A binding site that mixes opposite charges with exposed hydrocarbon is a difficult chemical problem, since a side chain that suits one residue may repel or crowd the next. Such a site lay on a short-chain dehydrogenase from Hypocreales, where helices, a loop and a strand presented acidic, basic and aliphatic groups close together. The binder was an antibody Fv, and the target sequence may represent only one domain of the enzyme.

Target: MPGISPIVLILGAGPKVGLPTAKAFASRGYKVAVAARSLNEADSTDSQLNIKSDFANPDDVVNAFVKVKRELGIPSVVIYNGMS

Starting design: VH: QVQLKQSGPGLVQPGGSLSITCTVSGFSHTSYKDHWVRQSPGKGLEWLGVISGNGSTTYNTPFTSRLSINKDNSKSQVFFKMNSLQSNDTAIYYCARAEARLDRSFTYWGQGTLVTVSA VL: DIQMTQSPVILSVSPGERVSFSCRASQSVYSLLHWYQQRTNGSPRLLIKYASSLQSGIPSRFSGSGSGTDFTLSINSVESEDIADYYCQQDYSSTLTFGAGTKLELK

Modelled complex:
């Protein structure tokens, strides 16, 4: 367990809150997954996994968790960054 | 216009090895995952494993001891090798790829390679 | 592994009829389920992903519904080109699994 980076999943990645939150967690050593509609999955890095999601579809949240678990592991932090 | 073209043998002796090359043309990103699926009369469609862009592999549990997937990103080629074939390994073997990098809904399929293991 | 059960094994219909294909998962897969068509001597062709999302190039007579454990693929007016085998695939567990398929044939 020493040397294992913690994982955060950020649901919603707008420029006002979501992306700054992703940067803050990355600077603290987290592996970051970000799920949002406008993301390009090809732009993912070793430190940030991009997941294209549309939360108008409720099961896109489940799919984001499934993808994070498969690619990075179980997140220890989950942040809901959507606005109604 | 993504195309997956498969090579490989048609006939294998019991205990022998199978090698198939899948070549990706058209719109090809090295970050995409390449999956392998076979189709046999006994078990139908069966997921075998996947190789990620960085060369990491995951194999379906029954095949871990005899399956090896490798790739050469500079040539857009994926190499599938399976050892110790028996008659129940007779199947059509496919390479497959999704439209999106992380999806496992397969938009693109190779033409299939029929492999017969003489009984 | 999640077992996918398709029924019936064979559907026999006349052209123009509505037909429905059943797929049941041994545990919930939410909406993480995909449908494929496979014609004789062809590779699988993705029809529907995520239970209900019709893929580009697939005729609008195809539709999908369901969530959890019970899923349906429908063709609202069968055409002769629809003669094929149809498979469901779950995308929830780490190991992908497929149903055994349903064959569509004309009477």
């Amino acid at each position: 367990m020493p040397g294992i980076s913690p994982i955060v999943l950020i649901l919603g990645a707008g420029p006002k809150v979501g992306l700054p939150t992703a940067k803050a967690f990355a600077s603290r050593g987290y592996k970051v997954a970000v799920a949002a509609r406008s993301l390009n999955e090809a732009d993912s890095t070793d430190s940030q996994l991009n997941i294209k999601s549309d939360f108008a579809n409720p099961d896109d949240v489940v799919n984001a968790f499934v993808k994070v678990k498969r690619e990075l592991g179980i997140p220890s932090v989950v942040i809901y960054n959507g606005m109604s | 216009q993504v195309q997956l073209k498969q090579s490989g043998p048609g006939l294998v002796q019991p205990g022998g090895s199978l090698s198939i090359t899948c070549t990706v043309s058209g719109f090809s990103h090295t970050s995409y995952k390449d999956h392998w699926v076979r189709q046999s009369p006994g078990k139908g469609l069966e997921w075998l494993g996947v190789i990620s862009g960085n060369g990491s592999t995951t194999y379906n549990t029954p095949f871990t001891s005899r399956l090896s997937i490798n790739k050469d990103n500079s040539k857009s080629q994926v190499f599938f090798k399976m050892n110790s074939l028996q008659s129940n390994d007779t199947a059509i073997y496919y390479c497959a790829r999704a439209e999106a990098r992380l999806d496992r809904s397969f938009t693109y399929w190779g033409q299939g390679t029929l492999v017969t293991v003489s009984a | 592994d999640i077992q996918m059960t398709q029924s019936p094994v064979i559907l026999s219909v006349s052209p123009g009829e509505r037909v429905s294909f059943s797929c049941r998962a041994s545990q919930s897969v939410y909406s993480l389920l995909h449908w494929y068509q496979q014609r004789t001597n062809g590779s699988p062709r993705l029809l529907i992903k995520y239970a209900s999302s019709l893929q580009s190039g697939i005729p609008s007579r195809f539709s999908g519904s369901g969530s959890g454990t019970d899923f349906t693929l429908s063709i609202n007016s069968v055409e002769s080109e629809d003669i094929a085998d149809y498979y469901c695939q779950q995308d929830y567990s780490s190991t992908l699994t497929f149903g055994a398929g349903t064959k569509l044939e004309l009477k």

Binding was never measured, and every structure and effect described here came from computational prediction. Binder residues carry the prefix VH or VL and are numbered sequentially along each chain, not by an antibody convention; residues without a prefix belong to the target. Each trial was made on the baseline, the best design up to that point, and compared with it.

Trial 1 combined VH K33R in CDR-H1, VL Y30G in CDR-L1 and VL Y92R in CDR-L3. VH Lys33 had formed a salt bridge with Glu71 near the like-charged Arg70, while VL Tyr30 and VL Tyr92 had rested on Val62 and Val66, respectively. Together the swaps were predicted to diminish binding sharply and were discarded. The variant could not be placed reliably on the target. Removing aromatic cover from the valines was a plausible cause, although no single swap could be blamed.

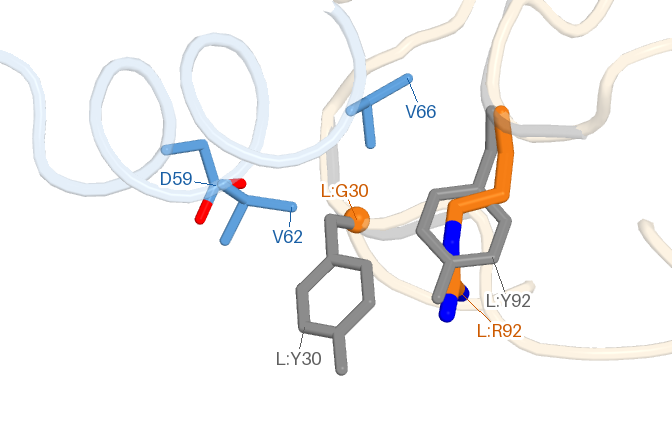
VL Y92R and VL Y30G are overlaid on the earlier design's pose near Asp59, Val62 and Val66, with old side chains in gray, new ones in orange and target residues in blue. These views use one predicted model apiece and draw its polar contacts as dashes; the description keeps to bonds found in a majority of the models.

Trial 2 tested VL Y50K in CDR-L2, where the tyrosine had lain against Asn63 and hydrogen-bonded to it. The swap was predicted to diminish binding, so the tyrosine stayed. No dependable pose emerged. Lysine lacked the ring and may also have been repelled by nearby Lys67.

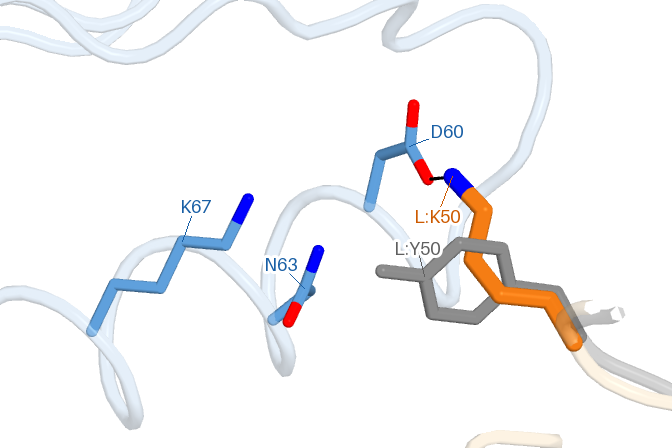
VL Y50K is shown with Asp60, Asn63 and Lys67.

In trial 3, VL Y92E alone replaced the ring that covered Val66. Predicted binding was greatly diminished, and the baseline stood. The position of the Fv became uncertain. A carboxylate is costly to strip of water against a valine, and the poor showing of both charged replacements suggested that this spot favored a nonpolar surface.

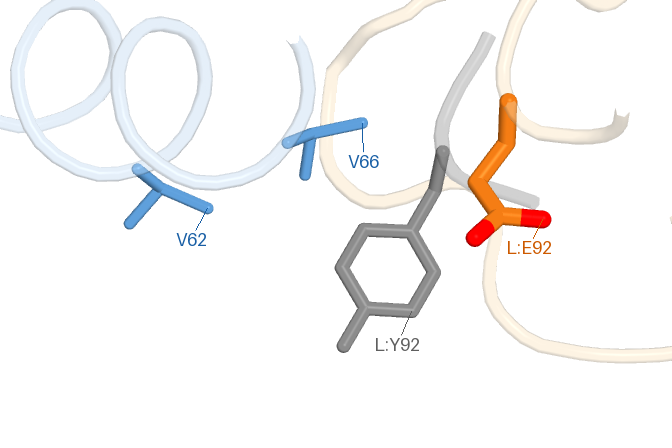
VL Y92E is shown beside Val62 and Val66.

Trial 4 introduced VH L102S in CDR-H3. The leucine had touched Glu41, Leu49, Lys67 and Glu71, with backbone-mediated hydrogen bonds to Glu41 and Arg70. This swap was predicted to boost binding and entered the baseline. Serine kept only the contacts with Lys67 and Glu71, but its neighbors rearranged: VH Ala100 met Glu41, and VH Arg101 formed a salt bridge with Asp46. VL Tyr50 moved its hydrogen bond from Asn63 to Lys67, while VH Asp103 lost its salt bridge to Lys67. A smaller, polar residue probably let the loop settle more favorably among these charged groups.

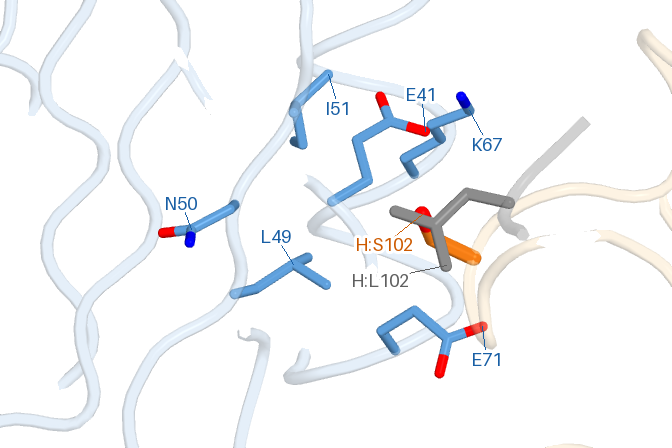
VH L102S is shown among Glu41, Leu49, Asn50, Ile51, Lys67 and Glu71.

Trial 5, VH S102Y, put an aromatic ring where the serine had touched Lys67 and Glu71. It was predicted to diminish binding markedly, and serine was retained. The complex had no well-defined arrangement, perhaps because the ring was too bulky for the space available to the loop.

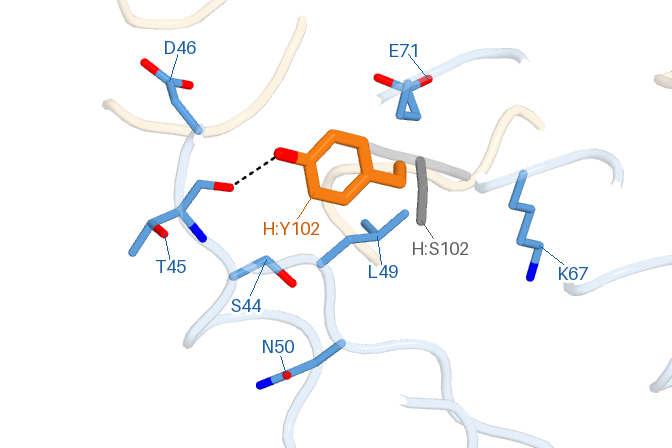
VH S102Y is shown with surrounding residues including Asp46, Leu49, Lys67 and Glu71.

For trial 6, VH K33N changed the lysine paired with Glu71. The prediction was for diminished binding, and the swap was dropped. Asparagine still hydrogen-bonded to Glu71, but VH Ser102 lost touch with that residue. Although VH Asp103 regained its salt bridge to Lys67, a short neutral amide was apparently an inadequate substitute for the charged lysine.

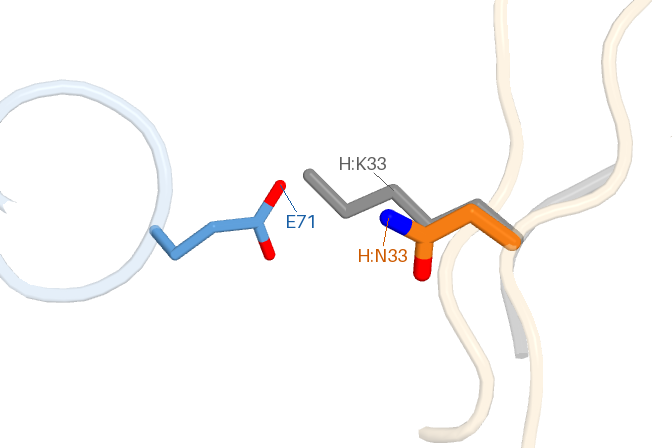
VH K33N is shown opposite Glu71.

Trial 7 made VH S102D, again replacing the serine beside Lys67 and Glu71. A large drop in binding was predicted, leaving the baseline unchanged. No trustworthy pose was obtained. Aspartate might have paired with Lys67, but repulsion from Glu71 could have outweighed that, which suggested that modest size was not enough here.

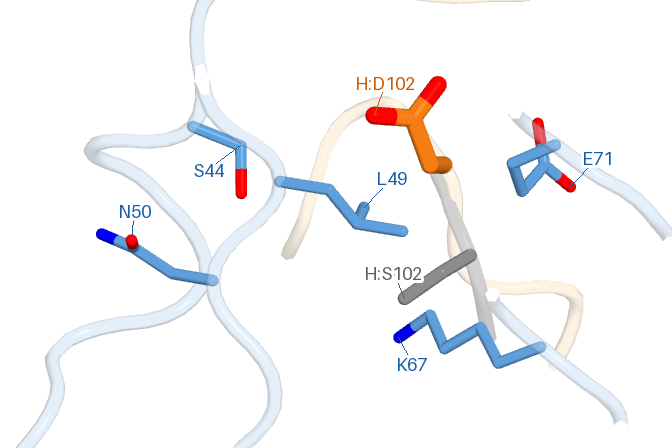
VH S102D is shown with Ser44, Leu49, Asn50, Lys67 and Glu71.

Trial 8 joined VH S102I to VL S31N and VL L32S in CDR-L1. In the baseline, VH Ser102 touched Lys67 and Glu71, VL Ser31 hydrogen-bonded to Asp59, and VL Leu32 lay against Asn63 and Val66. The set was predicted to diminish binding severely and was rejected. VH Ile102 reached Glu41, Leu49, Ile51 and Glu71, with a backbone hydrogen bond to Arg70. VL Asn31 held on to Asp59 and added hydrogen bonds to Asp60 and Asn63, and VL Ser32 also bonded to Asn63. These contacts did not explain the loss, though renewed bulk in CDR-H3 or reduced cover of Val66 may have contributed.

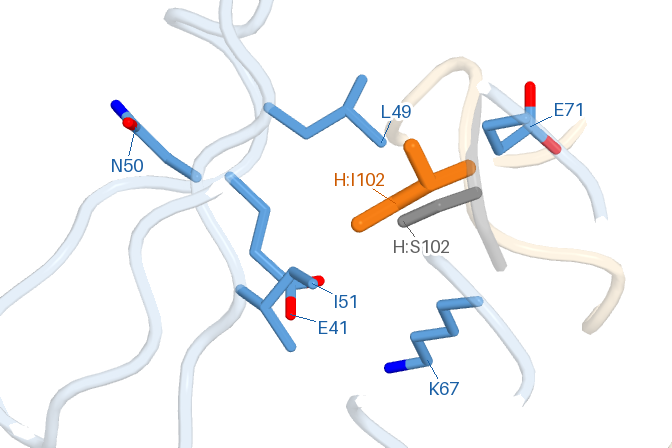
VH S102I is shown among Glu41, Leu49, Asn50, Ile51, Lys67 and Glu71.

Trial 9 comprised VH A100Y, VL S31R and VL Y50Q. The alanine had touched Glu41, while the serine and tyrosine had hydrogen-bonded to Asp59 and Lys67, respectively. Binding was predicted to diminish, and none of the swaps was kept. VH Tyr100 extended to Ala42, but VL Arg31 lay against Asn57 and Asp59 without hydrogen bonding, and VL Gln50 only grazed Asn63 and Lys67. The framework residue VL Ser67 lost its hydrogen bond to Asp59, and VH Ser102 left Lys67, which paired again with VH Asp103. The lost hydrogen bonds may have outweighed the gains, but the swaps were not tested separately.

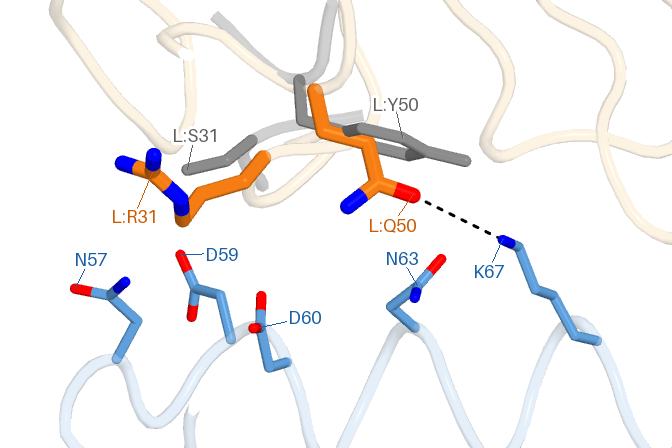
VL S31R and VL Y50Q are shown with Asn57, Asp59, Asp60, Asn63 and Lys67.

Trial 10 brought together VH K33Y, VL Y30D and, in CDR-L3, VL D91K. The lysine had paired with Glu71, the tyrosine had covered Asp59 and Val62, and the aspartate had made only marginal contact with Arg70. This combination was predicted to diminish binding substantially and was set aside. Its pose was unresolved. Each swap carried a possible penalty: a lost ion pair, an acid near Asp59, or a base near Arg70.

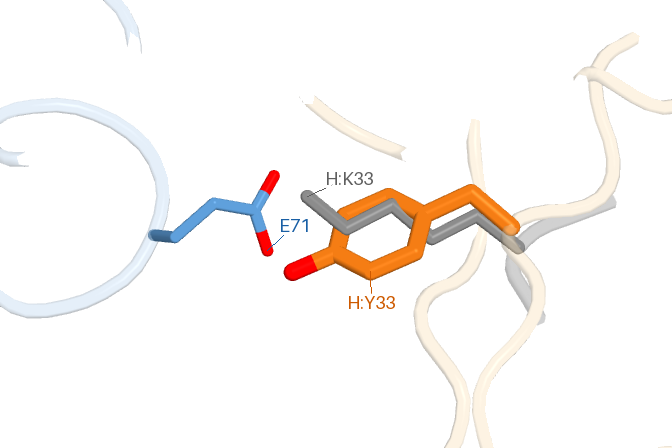
VH K33Y is overlaid on the earlier design's pose next to Glu71.

Trial 11 altered CDR-H3 with VH R101T, VH S102G and VH R104K. VH Arg101 had paired with Asp46, bonded to the Thr45 backbone and touched Leu49. VH Ser102 had met Lys67 and Glu71, and VH Arg104 had rested on Arg70 despite their like charges. Greatly diminished binding was predicted, so the loop was left as it was. The variant found no convincing placement. Threonine could not reproduce the reach or charge of arginine, and glycine may have loosened the loop, but their shares were unknown.

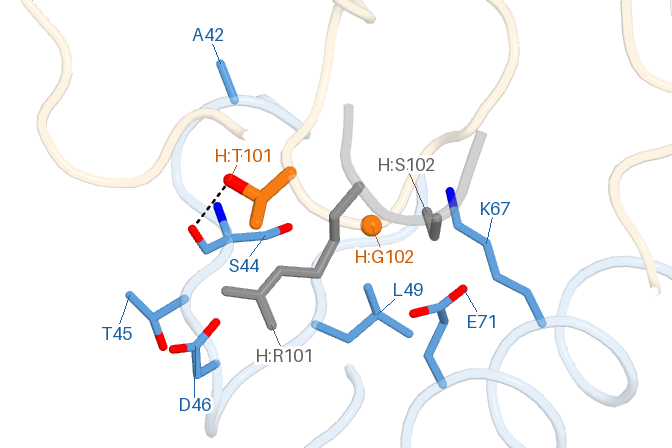
VH R101T and VH S102G are shown with residues including Thr45, Asp46, Leu49, Lys67 and Glu71.

Trial 12 examined VL Y30N, replacing only the tyrosine over Asp59 and Val62. By itself it was predicted to diminish binding strongly, and it was not adopted. The docking geometry was again uncertain. Like the glycine and aspartate tried earlier in combinations, asparagine lacked the broad ring that probably shielded Val62.

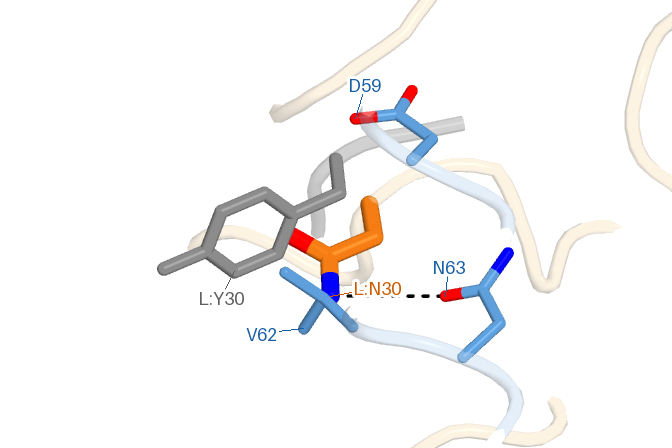
VL Y30N is shown with Asp59, Val62 and Asn63.

Trial 13 combined VL L32I, VL D91E and VL S94D. The leucine had touched Asn63 and Val66, the aspartate had only brushed Arg70, and the serine, in CDR-L3, had made no consistent contact. The swaps were predicted to boost binding, and all were carried into the baseline. VL Ile32 retained contact with Asn63 only. VL Glu91 formed salt bridges with Lys67 and Arg70 and a backbone hydrogen bond to Arg70, which also paired with VL Asp94. Better charge complementarity to this basic patch was the likely reason, though the trial did not separate the contributions.

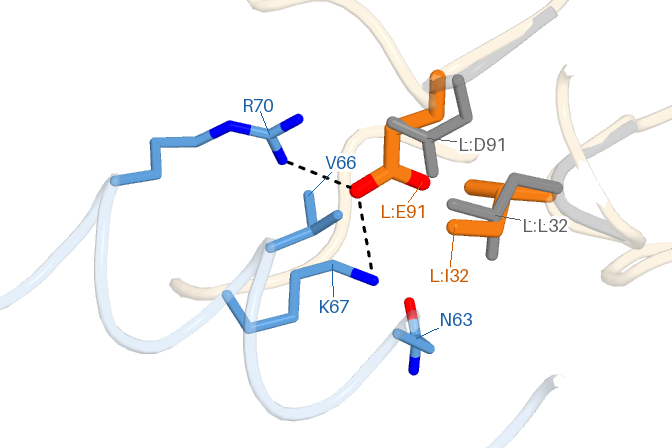
VL D91E and VL L32I are shown with Asn63, Val66, Lys67 and Arg70.

Trial 14, VL E91D, shortened the acid that engaged both Lys67 and Arg70. The reversion was predicted to diminish binding, and glutamate remained. Aspartate kept its bonds to Arg70 but no longer reached Lys67. VL Asp94 also lost its salt bridge to Arg70, while VL Tyr92 gained a backbone hydrogen bond to that arginine. As the charge was unchanged, the extra methylene of glutamate appeared to matter by positioning the carboxylate between the basic residues.

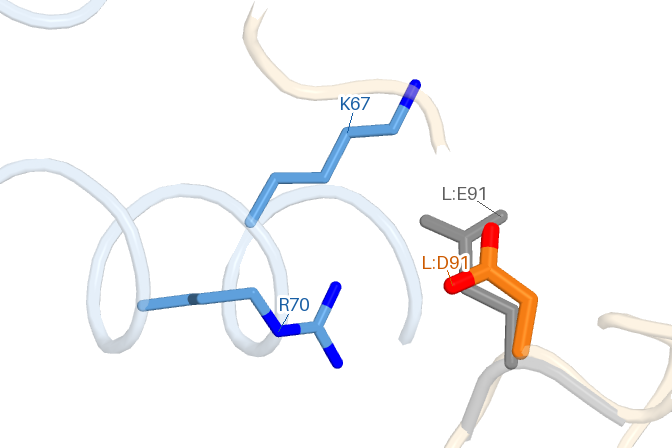
VL E91D is shown with Lys67 and Arg70.

In trial 15, VL I32Y enlarged the side chain resting on Asn63. Predicted binding diminished steeply, and isoleucine was kept. No reliable complex resulted. A position that accommodated leucine and isoleucine probably lacked room for a rigid ring so close to the helix.

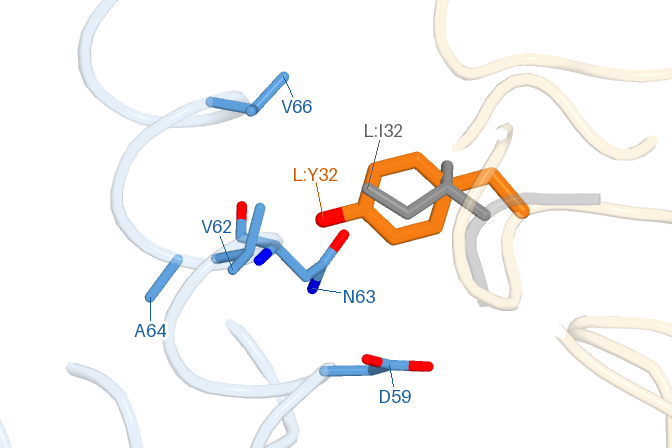
VL I32Y is shown with Asp59, Val62, Asn63, Ala64 and Val66.

The best design overall was that of trial 13, carrying VH L102S, VL L32I, VL D91E and VL S94D. Relative to the start, these swaps were predicted to boost binding greatly, although the modelled interface was only moderately certain.

Final design: VH: QVQLKQSGPGLVQPGGSLSITCTVSGFSHTSYKDHWVRQSPGKGLEWLGVISGNGSTTYNTPFTSRLSINKDNSKSQVFFKMNSLQSNDTAIYYCARAEARSDRSFTYWGQGTLVTVSA VL: DIQMTQSPVILSVSPGERVSFSCRASQSVYSILHWYQQRTNGSPRLLIKYASSLQSGIPSRFSGSGSGTDFTLSINSVESEDIADYYCQQEYSDTLTFGAGTKLELK

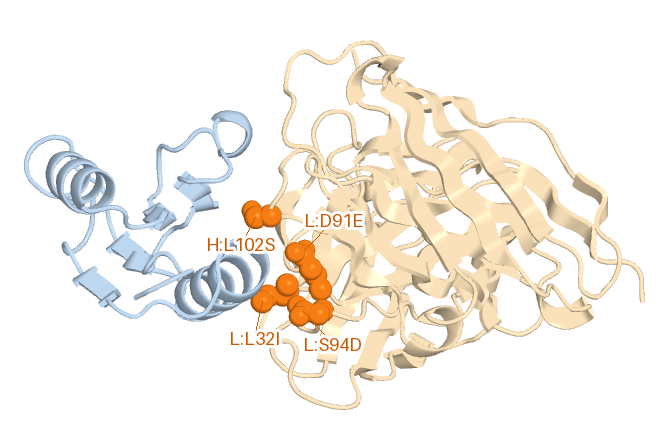
The whole final complex is shown with the target in pale blue, the binder in pale orange and the side chains that differ from the start as orange spheres.

For this target, the predictions favored charges matched to each patch and long enough to reach it: glutamate at VL 91 for Lys67 and Arg70, and lysine at VH 33 for Glu71. VL Asp94 at Arg70, VH Arg101 at Asp46 and VL Ser31 at Asp59 fitted the modelled interface, although none was tested alone. Tyrosines were favored at VL 30 and VL 92 to cover Val62 and Val66, and at VL 50 to hydrogen-bond with Lys67. VH 102 did best with small, uncharged serine, and VL 32 suited a medium aliphatic side chain against Asn63. The predictions argued against trading those tyrosines for small or charged residues, placing bulk or an acid at VH 102, putting a ring at VL 32, or shortening the charged side chains at VH 33 and VL 91.